Designing a helical minibinder against a Paenibacillus thioredoxin domain

The site on this thioredoxin domain-containing protein from Paenibacillus posed a problem of mixed chemistry. Its mostly helical surface placed nonpolar side chains beside histidines, charged groups and exposed backbone. A binder had to cover the greasy parts while leaving the polar groups either a partner or access to water.

Target sequence: MKAVTERELLDRLEWLERLAGRKMEGEPVVVFLHTPFCGTCAAARKMLHIVEHILPDVEILEADVNFLPAVVNRYQIRSVPALMTAGSTPNKEPEVLYRMGSVEDILNFVRRVKP

Starting binder, 73 residues: NRLSPAEARTLHAALRELRAEVRQMFREAEAAGGAGAELLRDAEFNADLYMQVLEDLHRLYPEEIDEYFRQLQ

Predicted starting complex, target first:
């Protein structure tokens, strides 16, 4: 998974909003939100590593929520681990998955962002 | 509902990596002896995760996971 800063993440999300306003398709955002010393985040990371190999055309980003104050506030991130997806679909808000209980749950969630 | 041969190969490699990680955790816990209780709990948790991942994948991709098991023999 590729680590990103808040600025990099916001730039990608804002770009998708612009594309959605013009009814154009763009690369979806899939980002794993975590913190240091989080046992459930460690399990989620291992499952996401497997998902990356099943979905090689999807780039999964990662970021520490302690460095994401704007994202946490704007998207109402309540807990970690969390997986957030955003696409260029008009009038569709980003979605957040908090219960990463299985590889299947993650796959079904991520696939919803792709056309 | 099938993975391509390339996707199956990379999935199998990732599963082998996870399996190897779990086996190494048990070796480290054993080597630590009496001080290894936390290491053993971590190893057991990751073994359960590996088995859960295999069960999920077997439901989703039964042929590819059957092949993975054959390769382990």

The binder met the site with two helices. The first lay along target K46, H49, H53 and I54, while the second ran from target A43 past I50 to G101, V103 and E104. All complexes here were modeled, and every binding outcome was predicted from them rather than measured. Each design was compared with the reference, meaning the best design up to that point.

Design 1. A6->K left predicted affinity about the same. Neither alanine nor lysine made steady contact with the target from this spot in the binder's first helix, so the added charge apparently had no partner. The starting design remained the reference.

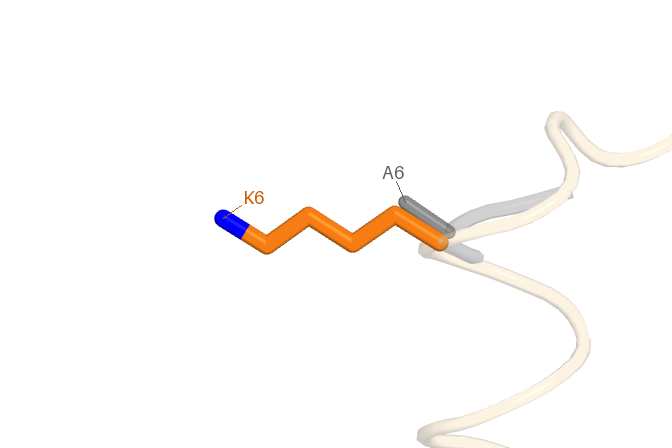
A6->K, with no target residue near enough to draw; close-ups show the old side chain in gray, the new one in orange and target residues in blue. Throughout, dashed lines are the polar contacts of just the one model drawn; only those that persist from model to model count as bonds in the text.

Design 2. Y61->F ranked level with the reference and was not kept. In the binder loop after the second helix, either ring rested against target I54. The tyrosine hydroxyl therefore seemed dispensable in this background.

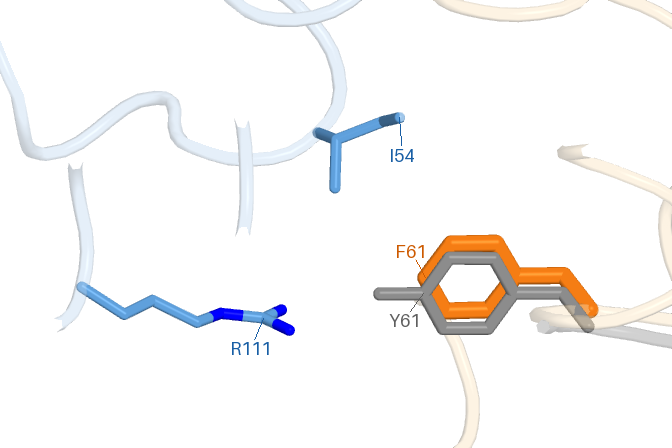
Y61->F beside target I54 and R111.

Design 3. N46->I was expected to hurt binding and was set aside. The asparagine, in the binder's second helix, only grazed target K46, and with isoleucine the binder could not be placed reliably. A side chain branched close to the backbone may have fitted poorly, but there were no dependable contacts to confirm this.

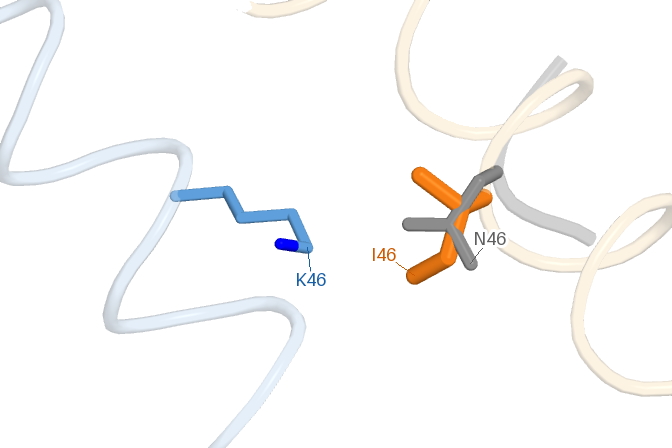
N46->I in the binder, next to target K46.

Design 4. N46->F made little difference to the ranking, so asparagine stayed. The ring reached target A42, A43 and K46, well beyond the asparagine's glancing contact. Bulk alone was thus unlikely to explain the isoleucine result, and more contact did not automatically mean higher predicted affinity.

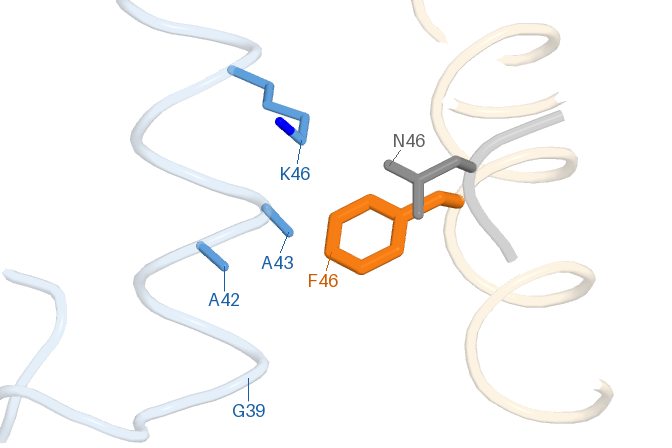
N46->F with target G39, A42, A43 and K46.

Design 5. L18->F ranked higher and became the reference. Both residues leaned on target K46 from the first helix, so the contact partner was unchanged. Lysine carries its charge at the end of a hydrocarbon chain, and a broad aromatic face may have covered that chain better than leucine did.

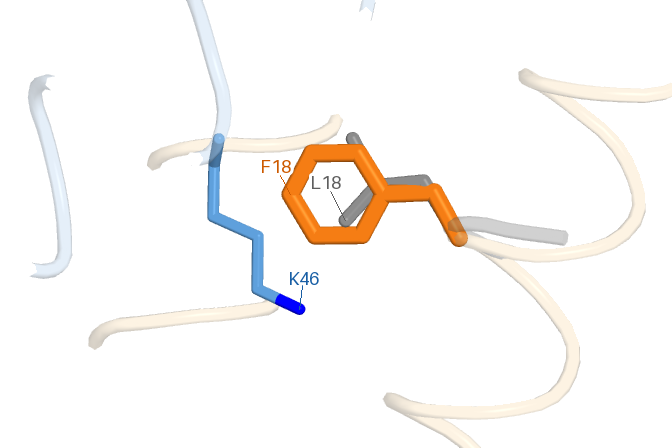
L18->F alongside target K46.

Design 6. With T10->S, predicted affinity was much higher, and the swap was carried forward with F18. Threonine in the first helix had scarcely reached target H53, whereas serine formed a hydrogen bond to it. Binder L11 also regained a contact with target I54 seen in the starting design. Both threonine and serine carry a hydroxyl, so removing the methyl group probably let it approach the histidine at a better angle.

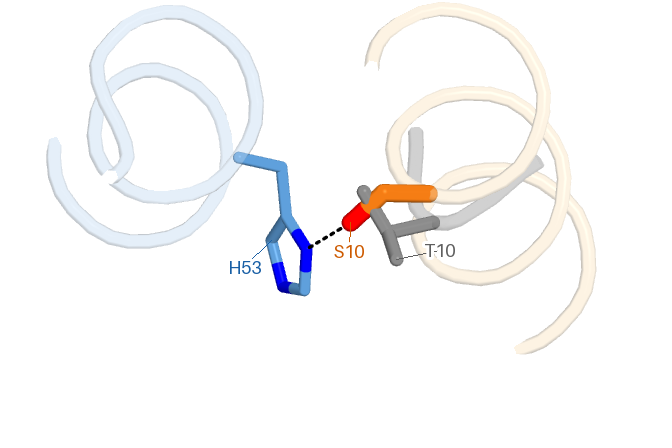
T10->S near target H53.

Design 7. V53->Y ranked far lower and was dropped. Valine in the second helix had nestled against target I50 and V103, while the tyrosine design had no trustworthy bound arrangement. A large ring with a polar tip was probably too much for a nonpolar space that accommodated valine.

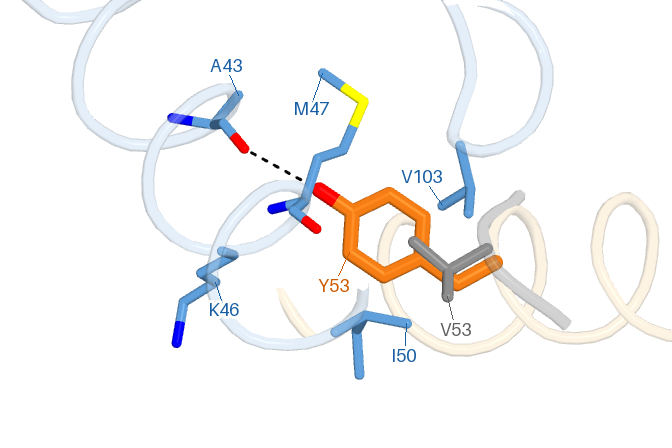
V53->Y among target A43, K46, M47, I50 and V103.

Design 8. L49->I was expected neither to help nor to hurt. Leucine in the second helix touched target A43 and K46, but isoleucine kept only A43. Binder L11 also lost its contact with target I54, and binder Y61 lost a hydrogen bond that it made to target R111 in the reference. These losses did not explain the level result. Leucine was retained.

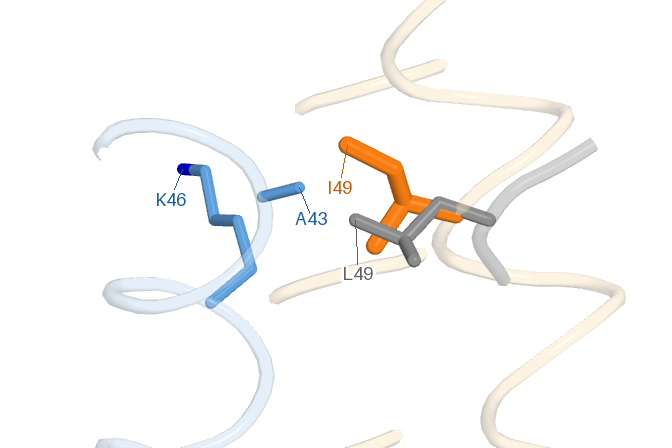
L49->I with target A43 and K46.

Design 9. S10->M lowered predicted affinity sharply, and serine stayed. Methionine still lay against target H53, but the hydrogen bond was gone. Nonpolar contact from a longer side chain appeared to be a poor substitute for a small, well-placed hydroxyl.

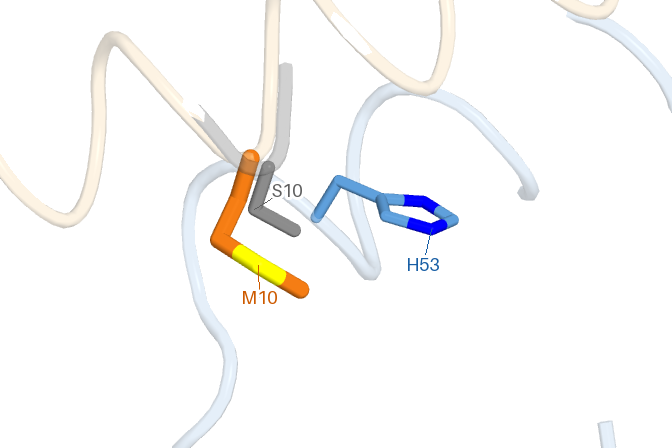
S10->M beside target H53.

Design 10. Y61->E was expected to hurt greatly and was discarded. The loop tyrosine had covered target I54 and hydrogen-bonded to target R111. Glutamate might in principle pair with that arginine, yet the binder's placement became uncertain. Given the earlier tolerance of phenylalanine, losing the ring or putting a charge beside I54 was a likelier cause than losing the hydroxyl.

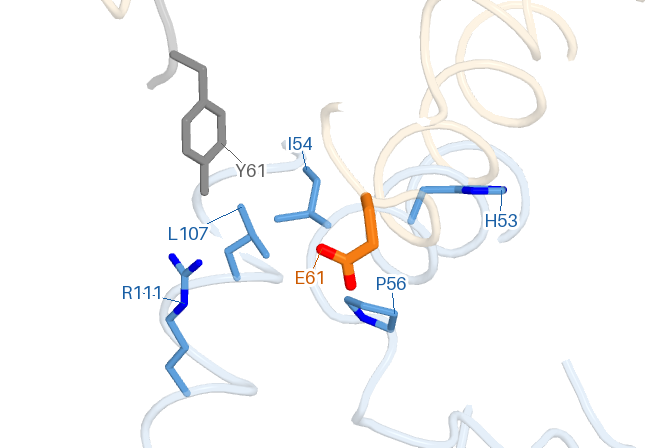
Y61->E, superimposed on the reference pose, with target H53, I54, P56, L107 and R111.

Design 11. E7->Y ranked about the same as the reference and was not adopted. Near the start of the first helix, tyrosine met target P56 as glutamate had, and binder L11 picked up a contact with target H53. Trading the charge for a ring brought no evident net benefit.

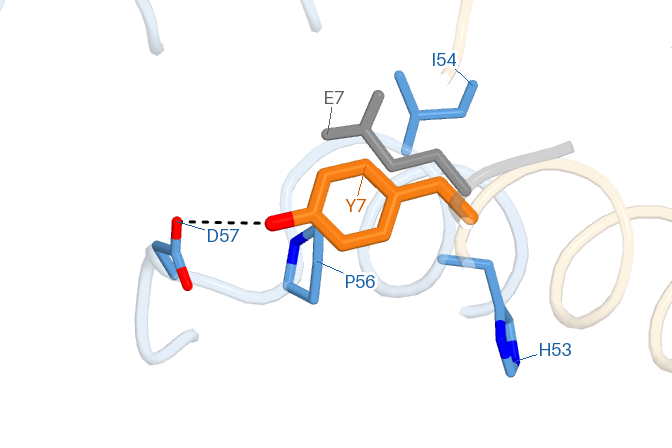
E7->Y with target H53, I54, P56 and D57.

Design 12. For F18->H, predicted affinity was far lower, so phenylalanine remained. It had rested on target K46, which histidine only brushed. Together with the leucine comparison, this suggested that the position needed a generous nonpolar surface, something a smaller, more polar ring could not supply.

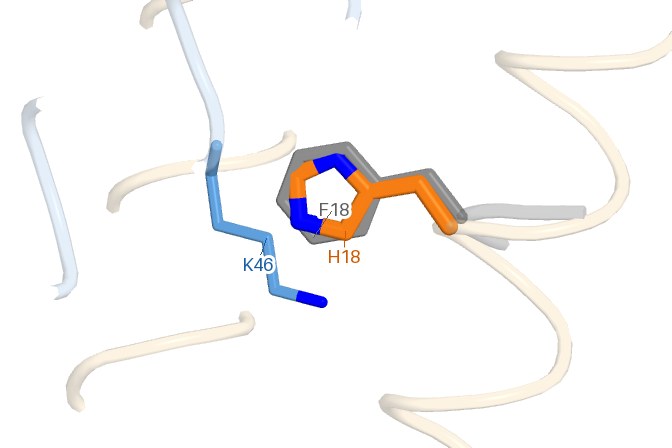
F18->H next to target K46.

Design 13. A14->I ranked much lower and was rejected. Alanine in the first helix sat against target H53. Isoleucine touched both target H49 and H53, but binder L11 came away from target I54. The larger side chain may have propped the helices apart, adding local contact at the expense of the overall fit.

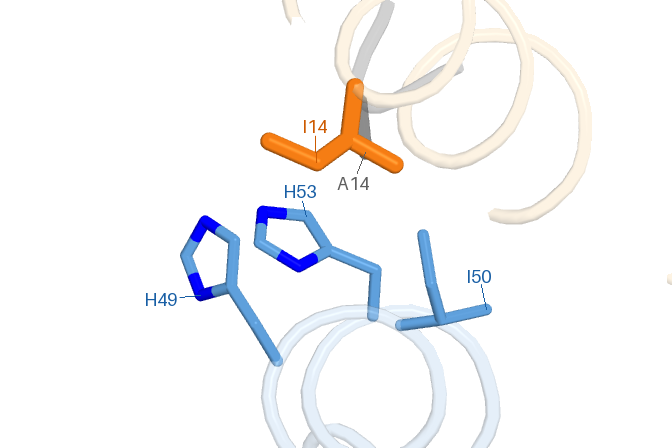
A14->I near target H49, I50 and H53.

Design 14. E7->I was expected to help, and it joined S10 and F18 in the reference. Isoleucine kept glutamate's contact with target P56 and also reached target I54, while binder L49 recovered contact with target M47. Tyrosine had also removed the charge, without benefit, so the gain plausibly came from how the branched hydrocarbon fitted this nonpolar patch.

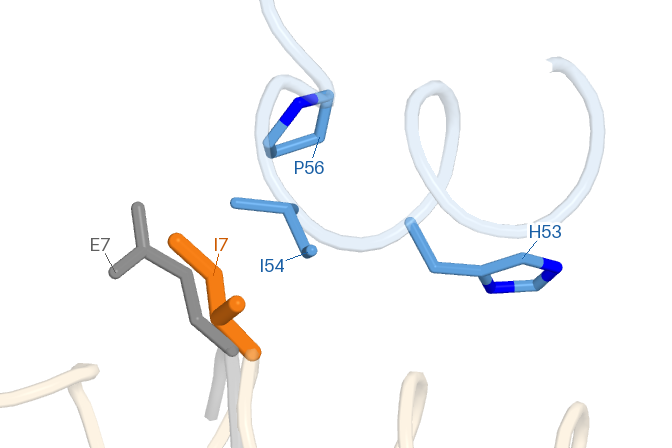
E7->I with target H53, I54 and P56.

Design 15. S10->R gave lower predicted affinity, and serine was kept. Arginine lay against target H53 without serine's hydrogen bond, and the salt bridge from binder R59 to target E104 also disappeared. As with methionine, a long side chain seemed unable to reproduce the short polar contact.

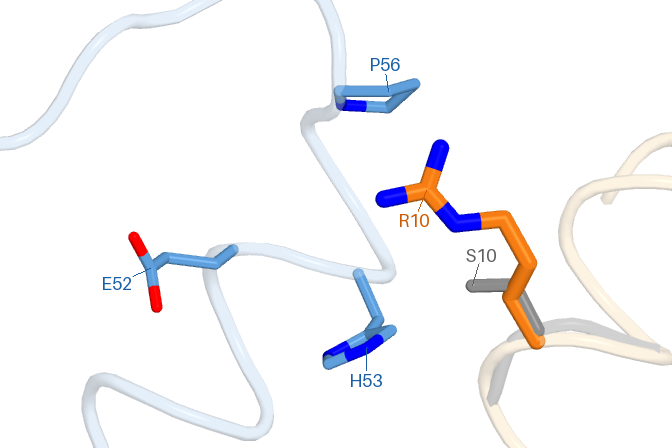
S10->R beside target E52, H53 and P56.

Design 16. A31->E left the ranking essentially unchanged and was not carried forward. This position, late in the first helix, had no lasting contact with the target as either residue, which probably explained its indifference to charge.

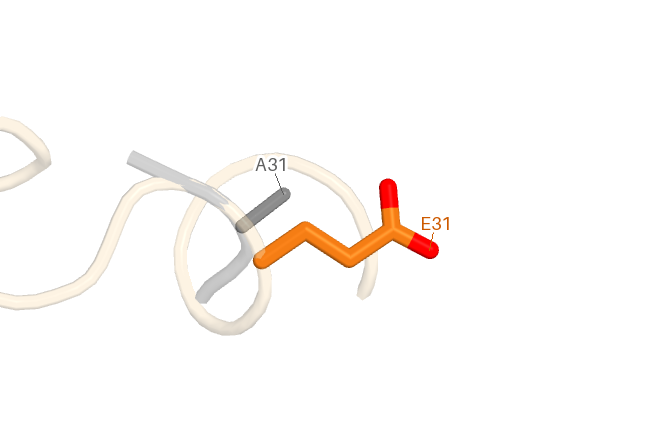
A31->E, with no target residue close enough to show.

The best design overall was design 14, which combined E7->I/T10->S/L18->F. It ranked far higher than the starting binder, and its interface was modeled with confidence.

Final sequence: NRLSPAIARSLHAALREFRAEVRQMFREAEAAGGAGAELLRDAEFNADLYMQVLEDLHRLYPEEIDEYFRQLQ

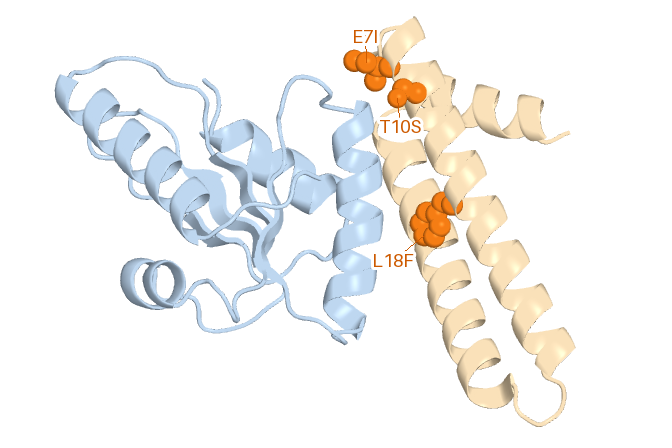
The whole final complex, with the target in pale blue, the binder in pale orange and the side chains from E7->I/T10->S/L18->F as orange spheres.

The predictions favored a closely fitted nonpolar interface with a few precise polar contacts. On the binder's first helix, that meant a branched hydrocarbon at position 7 against target I54 and P56, serine at 10 bonding to target H53, a small residue at 14, and a nonpolar ring at 18 over target K46. Farther along the binder, they favored compact valine at 53 against target I50 and V103, and an aromatic ring at 61 over target I54.

Other contacts completed the final model, though most were never varied. Binder L11, F45, L49 and L57 added nonpolar packing, and binder Q52 and D56 hydrogen-bonded to the target backbone at G101 and V103. Binder E21 and R59 formed salt bridges with target K46 and E104, respectively.

In the binder, the predictions argued against extra bulk at 14 or 53, long side chains at 10, histidine at 18, isoleucine at 46 and glutamate at 61. Added charge at 6 or 31, away from the target, made little difference. They favored matching each side chain's size and polarity to its place over simply touching more of the target.